Designing a minibinder for an MPN domain-containing protein

The binder covers an arginine-rich helix and the neighbouring loops of its target, an MPN domain-containing protein from Pseudomonadota. This surface mixes positive charges with aromatic and other nonpolar side chains. All structures and binding effects here are computed, and none are measured.

Target sequence: MIVTLPPDLIAKFEKALSRAGTREIGGVLVGEHVADEEFRVVDLSVQRSGGTESCFVRHPKKHRRFMRSFFRRTGADYARFNYLGEWHSHPLYLPVPSTTDLAQMQLIVEDGSDAPLFAVLLIIRLDGGERIELGATAFTPGSSPTRVEIRVQPRPADDPTLSGKPTLWSWQRSGWWRRQDINRRND

Starting binder, 66 residues: MRKRKTLKEVAKMLIDWFKNGDKNNKKPYFVGDTGLTEDEVLDLLAEITLLSAFGETFEELLERLK

Backbone model:
């Protein structure tokens, strides 16, 4: 599995980690499925509260507006643009999952029909206050966690997630929008 | 004219679809027939997605909706 990050999101991480100091912070990753076993991170949320030097506590309600905005920008093209995973910082530790991180993520993806099909955990560190270090792990039901290759790449020139309006090709790929068009009646 | 469904009814339909439709490459075609706005559907979808992502149940969501 390959996950790509744009440079502007690397800068967003640096700013957030610098402000948090030694406290763990984190958030949600949303992404695009760009090819077989290949995803790009489109955006990330930042939860600045609920962390300590060694623990980050998830609060779903803090990310609702972020997730809604993402689905609006992507035209709810859920097969292509979706939740990708989560991230949090290890300011005092190596950018690898703890035993607790592994157990929590594995429990989430193995929660049966309520679970996401997979999830990525991105661990981030600001080494010496200057250098970003990254580690990514993929979690899939019935499998051991696997290492993810991280690449830093610019956003596509025609990135549809930077528009306030859904693109025509997004609607053509989404049966949801086609169904809305068919059902549109002027009464 | 189709009657507008309640937020709770559509949330149950979306949760069922989330559990089964996404995994089977099905699409939530029923959403266009609910009488809900795009914003109402996107709010429900965002909450369902986040509850799943954080390993939480849908019970509190369903109890809160009317």
């Amino acid at each position: 599995m390959i996950v790509t990050l744009p440079p502007d999101l690397i800068a967003k991480f640096e700013k957030a980690l610098s402000r948090a100091g030694t406290r763990e912070i984190g958030g949600v990753l949303v992404g695009e499925h760009v090819a077989d076993e290949e995803f790009r991170v489109v955006d990330l949320s930042v939860q600045r509260s609920g962390g300590t030097e060694s623990c980050f506590v998830r609060h779903p309600k803090k990310h609702r507006r972020f997730m809604r905005s993402f689905f609006r920008r992507t035209g709810a093209d859920y097969a292509r643009f979706n939740y990708l995973g989560e991230w949090h910082s290890h300011p005092l530790y190596l950018p690898v999952p703890s035993t607790t991180d592994l157990a929590q993520m594995q429990l989430i993806v193995e929660d049966g029909s309520d679970a996401p099909l997979f999830a990525v955990l991105l661990i981030i560190r600001l080494d010496g206050g200057e250098r970003i270090e990254l580690g990514a792990t993929a979690f899939t039901p019935g499998s051991s966690p696997t290492r993810v290759e991280i690449r830093v790449q610019p956003r596509p020139a025609d990135d549809p997630t930077l528009s306030g309006k859904p693109t025509l090709w997004s609607w053509q790929r989404s049966g949801w929008w086609r169904r809305q068009d068919i059902n549109r009646r002027n009464d | 004219m189709r009657k507008r469904k309640t937020l709770k009814e559509v949330a149950k339909m979306l949760i069922d679809w989330f559990k089964n439709g996404d995994k089977n490459n099905k699409k939530p075609y029923f959403v266009g027939d609910t009488g809900l706005t795009e914003d109402e559907v996107l709010d429900l979808l965002a909450e369902i997605t986040l509850l799943s992502a954080f390993g939480e149940t849908f019970e509190e969501l369903l109890e809160r909706l009317k």

The binder's second helix makes most of the starting contacts. Its E38 and D39 pair with target R72, D43 with target R68, and E47 with target R64. Between these salt bridges, binder L42, L45, A46, T49 and L50 cover a patch that includes target M67 and F71, while binder F54 rests by target P60 and H63. Mutations always refer to the binder, and each variant is made from the best design so far, called the parent sequence.

Variant 1. With V31→Y/F54→W, predicted binding gets much worse. Binder residue 31, in a loop, trades target W176 for W169. At the end of the second helix, tryptophan keeps phenylalanine's partners (target V28, R58, H59, P60 and H63) and adds G27 and a hydrogen bond to E86. The binder also shifts, so the larger rings may disturb the overall fit despite the added contacts.

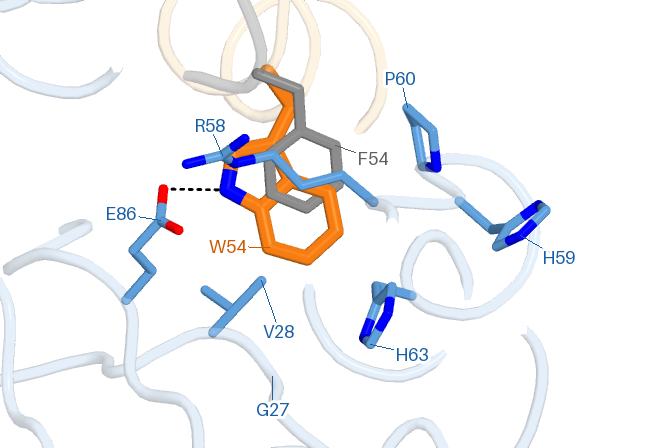
F54→W beside target V28, P60, H63 and E86, with the old side chain gray, the new one orange and target residues blue. Only one of the repeated predictions is pictured each time, with dashes for its possible hydrogen bonds; the text counts only contacts that most of the models share.

Variant 2. The modelled interaction of D43→E/A46→M loses much of the parent sequence's strength. Binder residue 43 moves its salt bridge from target R68 to R72, and residue 46 goes from target M67 and R68 to R68, F71 and R72. The binder sits differently, perhaps because methionine cannot fit where alanine lay close against the target helix.

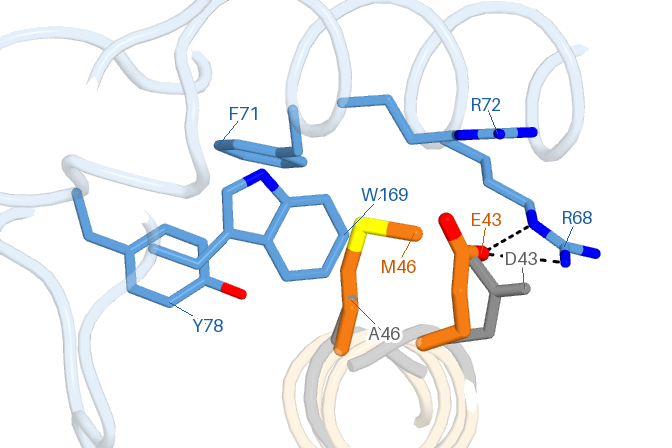
D43→E/A46→M near target R68, F71 and R72, with the old binder overlaid on the new pose.

Variant 3. F18→L/L42→P/E47→H/R64→E is predicted to impair binding severely. No reliable placement emerges, so we can reason only from the old contacts. Proline tends to break helices, and here replaces a leucine lying on target F71 and R72. Histidine removes the acid paired with target R64. Either could outweigh any benefit from reversing the charge of the binder's own R64, which lies near that same arginine.

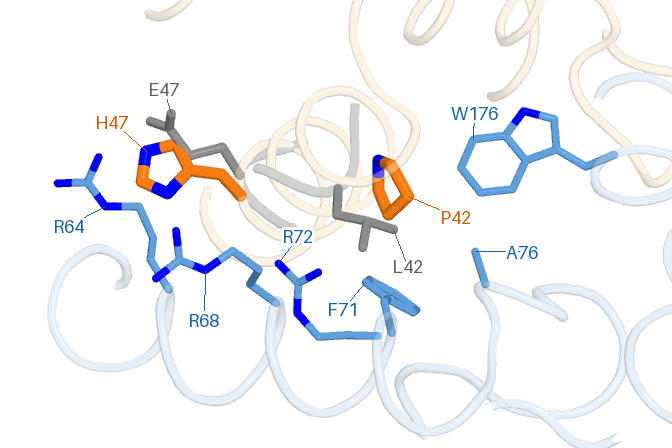
L42→P and E47→H near target R64, F71 and R72, overlaid on the parent's pose.

Variant 4. Next comes K27→H/F54→Q, probably far looser than the parent sequence. Binder H27, in a loop, gains a hydrogen bond to the backbone of target G75. Glutamine at 54, however, keeps only target R58 and P60 as the binder shifts. A flexible polar side chain seems a poor substitute for the ring.

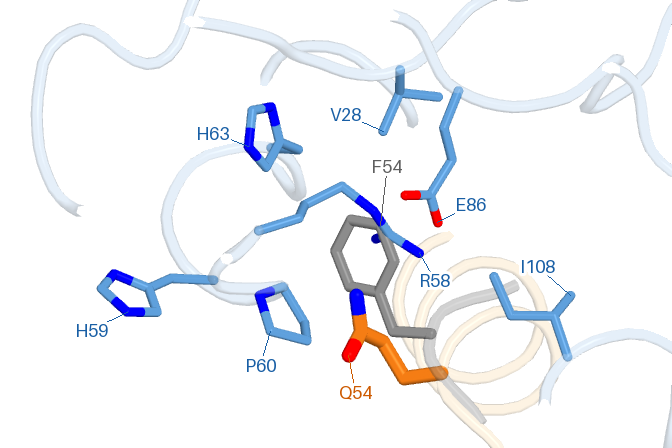
F54→Q among target V28, R58, P60 and H63.

Variant 5. Y29→F/D43→E/A46→K/E56→Q is expected to associate far less readily than the parent sequence. Its position on the target is uncertain. Lysine at 46 is a plausible culprit, bringing bulk and positive charge to where alanine touched target M67 and R68, but the four mutations cannot be separated.

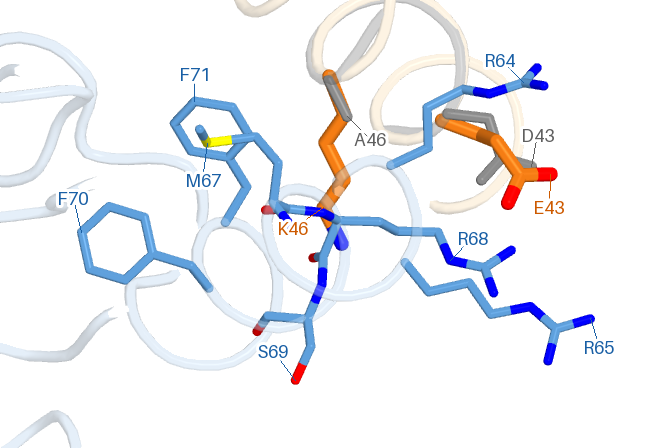
D43→E and A46→K near target R64, M67 and R68, overlaid on the parent's pose.

Variant 6. For G32→S/F54→R, computed binding falls sharply. Binder loop residue 32 has no lasting contact before or after. Arginine at 54 retains only target P60, and binder T49 loses its hydrogen bond to target Y78 as the pose moves. Losing the ring and placing a positive charge near target R58 may both be costly.

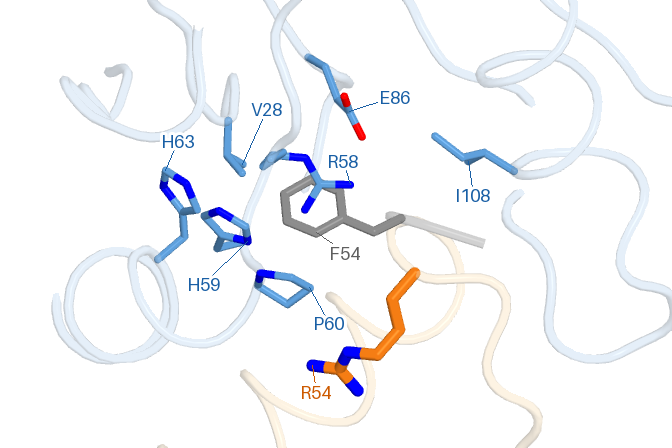
F54→R among target R58, H59, P60 and H63.

Variant 7. The modelled interaction of R4→K/D22→G gains strength over the parent sequence. Neither original loop residue holds a steady contact. Afterwards K4 still has none, G22 grazes target Y78, and binder N25 newly rests on target A79. Glycine may let the loop settle closer, though these small differences do not establish a cause. This variant becomes the parent sequence.

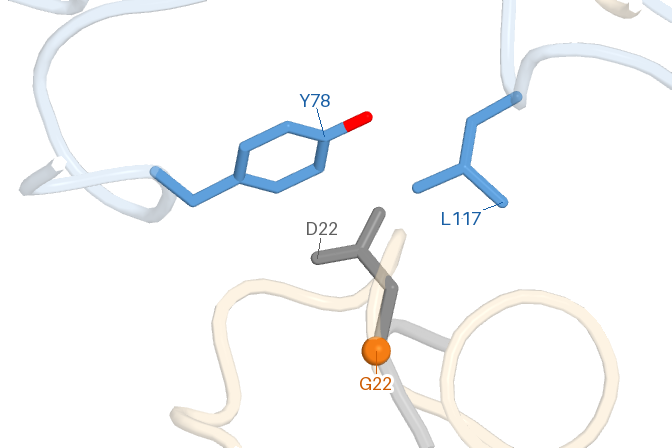
D22→G near target Y78 and L117.

Variant 8. N24→I/D33→Q/F54→I/E56→F appears, in the prediction, to impair binding greatly. No dependable pose is found. The mutations remove binder D33's salt bridge to target R178 and the ring at 54, and alter residues that lay on target L117 and P60. Added hydrophobicity does not seem to make up for these losses.

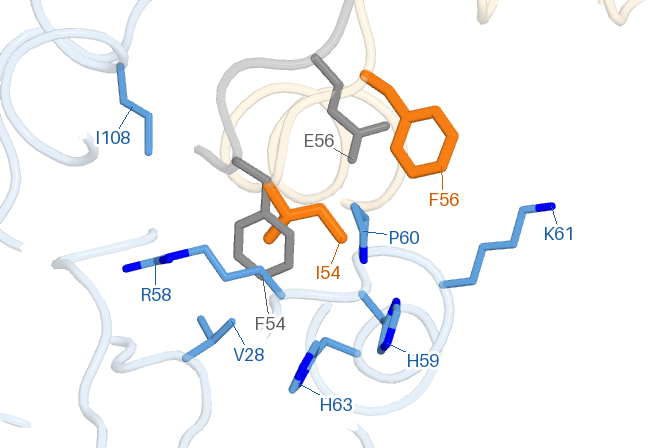
F54→I and E56→F near target V28, P60 and H63, overlaid on the parent's pose.

Variant 9. Consider Y29→N/V31→Q, likely to be much looser than the parent sequence. In this binder loop, Y29 lay on target I182 and V31 on W171 and W176. Their polar replacements keep only a glancing touch on target W169. The binder shifts, and its K23 loses hydrogen bonds to the backbone of target S113 and A115. This pose may rely on the loop's nonpolar contacts.

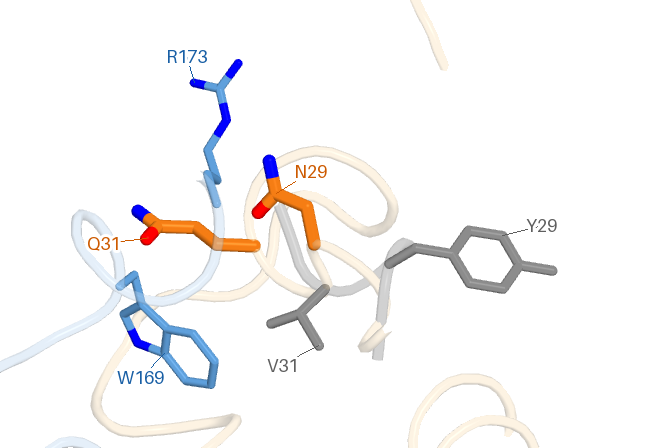
Y29→N/V31→Q near target W169 and R173, with the old binder overlaid on the new pose.

Variant 10. D39→E/A46→L is expected to associate much less readily than the parent sequence. Binder residue 39 loses its salt bridge to target R72. Leucine at 46, like methionine earlier, leaves target M67 for R68, F71 and R72 in a different pose. The repetition suggests that position 46 has little room.

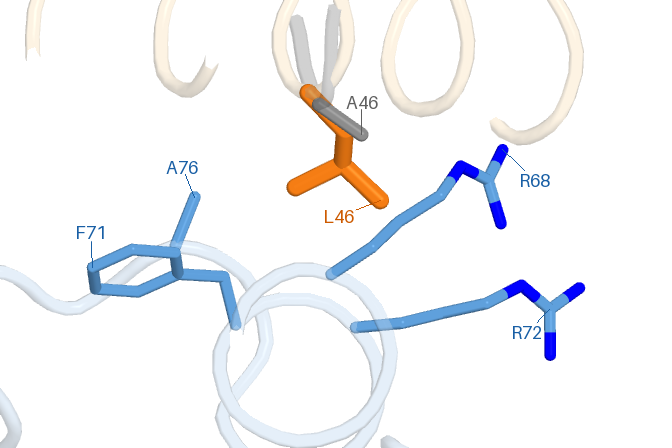
A46→L near target R68, F71 and R72, with the old binder overlaid on the new pose.

Variant 11. When it comes to D43→E/F58→V, predicted binding stays about where it was. The longer acid still pairs with target R68, while valine in the binder's third helix only brushes target D114, on which phenylalanine lay. Since E43 is tolerated here, suspicion in variants 2 and 5 falls more heavily on position 46. The parent sequence is kept.

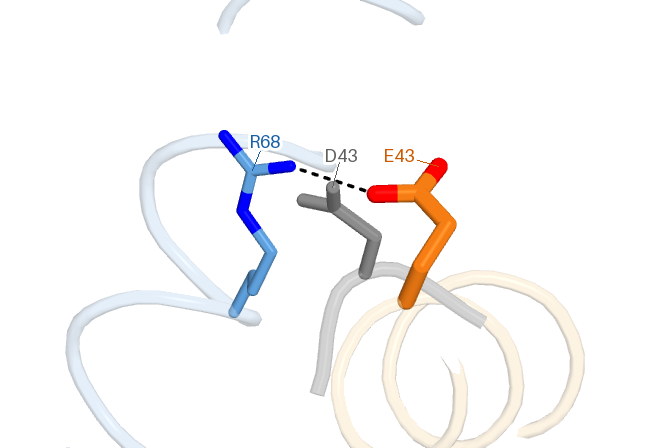
D43→E beside target R68.

Variant 12. The modelled interaction of K19→R/Y29→F/G32→A/A53→V roughly keeps the strength of the parent sequence. Binder R19 preserves the salt bridge to target D114, and V53 stays on target Y83. F29 leaves target I182 and skims W171, while A32 loses a faint contact with W176. Gains and losses elsewhere may cancel, and nothing is carried forward.

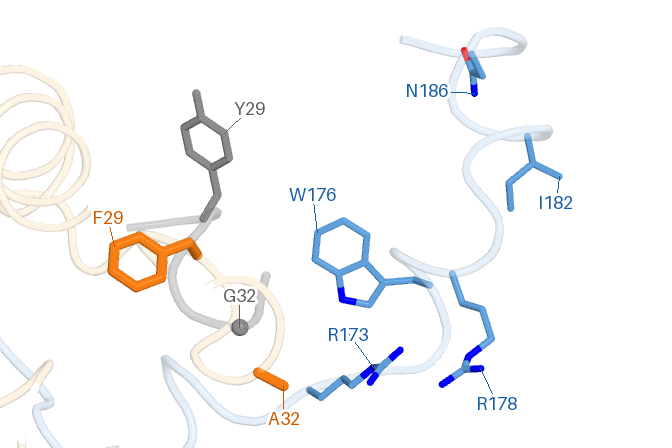
Y29→F and G32→A near target W176, R178 and I182.

Variant 13. K27→H/V31→W/T49→L/E60→Q is predicted to weaken binding markedly. The complex has no trustworthy pose. Binder T49 both lay on target M67 and F71 and hydrogen-bonded to Y78, a bond that leucine's side chain cannot make. Crowding at 31, or disturbing binder K27's hydrogen bond to the backbone of target S174, could also contribute.

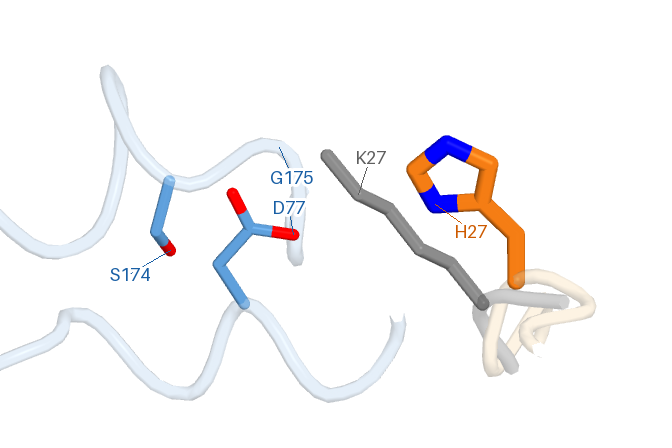
K27→H near target D77, S174 and G175, overlaid on the parent's pose.

Variant 14. Now take F18→V/K23→E/N25→D/Y29→N, probably tighter than the parent sequence. In the first helix, residue 18 moves from target D114 to Y78 and W177, better company for a nonpolar side chain. Binder residue 23 gives up its hydrogen bonds, and 25 and 29 lose their contacts. In the shifted pose, however, binder N24 meets target D77 and K27 bonds to the backbone of target G75 and A76. This reseating may explain the gain, though no one mutation can be credited. All four enter the parent sequence.

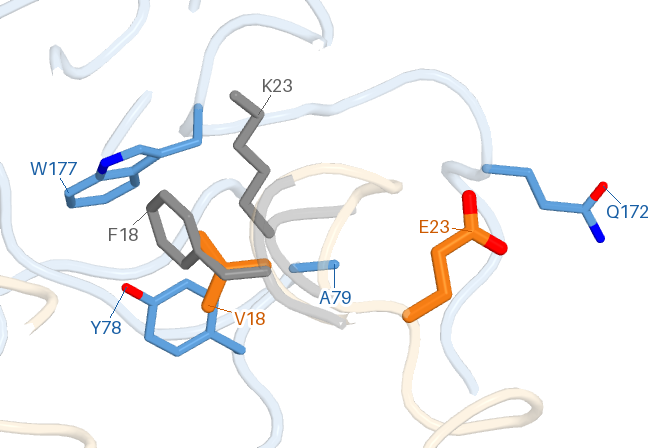
F18→V and K23→E near target Y78, A79, Q172 and W177, with the old binder overlaid on the new pose.

Variant 15. V31→Q/V41→I is expected to associate about as readily as the parent sequence. Neither binder position now engages the target, with either side chain. N29 and Q31 are the pair from variant 9, so their cost seems to depend on the surrounding sequence and pose. The parent sequence stays.

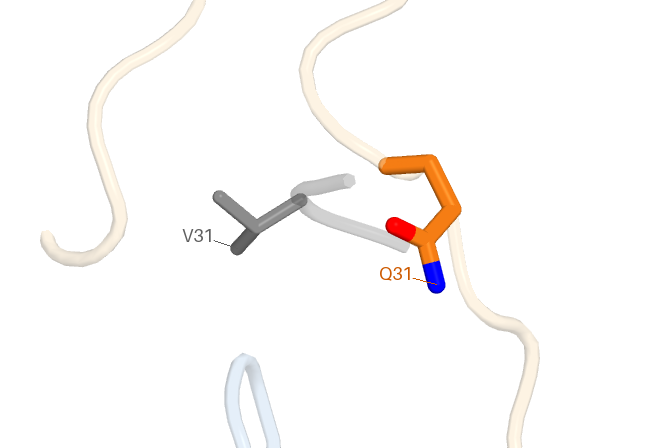
V31→Q, with the old binder overlaid on the new pose and no target residue near enough to draw.

Variant 16. With L42→F/F54→W, predicted binding gets worse. Binder residue 42 keeps target R72 and exchanges R68 for F71 and A76. Residue 54 gains target V28 but loses H59, and binder L50 and S52 stop packing on target Y83 and I108. The larger rings may unsettle the helix between them, and neither is kept.

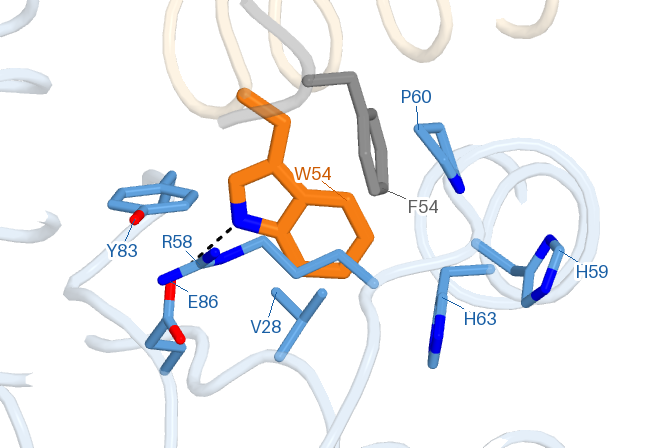
F54→W among target V28, R58, P60 and H63.

The best design overall is variant 14, carrying R4→K/F18→V/D22→G/K23→E/N25→D/Y29→N. It is predicted to bind better than the starting sequence, with a confidently modelled interface.

Final binder: MRKKKTLKEVAKMLIDWVKNGGENDKKPNFVGDTGLTEDEVLDLLAEITLLSAFGETFEELLERLK

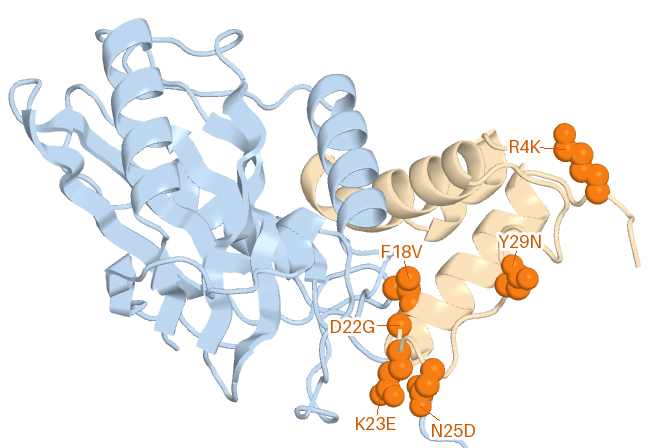
The final complex, with the target pale blue, the binder pale orange and side chains that differ from the start as orange spheres.

The predictions favor keeping the binder's second helix as the core of the interface. Acids at 38, 39, 43 and 47 face target R72, R68 and R64, and either acid appears acceptable at 43. Leucines at 42, 45 and 50 cover the nonpolar patch. Alanine suits 46, threonine at 49 supplies packing and a hydrogen bond to target Y78, and phenylalanine at 54 fits by target P60 and H63. Every variant altering 46, 49 or 54 is predicted to bind worse, although each carries other mutations too.

Around this core there is more freedom. The favored combination places a small nonpolar residue at binder position 18 against target Y78 and W177, with G22 and K27 bonding to the backbone of the target's G75–A79 loop. The predictions argue against bulk at 46, proline within the main helix, and larger, aliphatic or polar replacements for F54.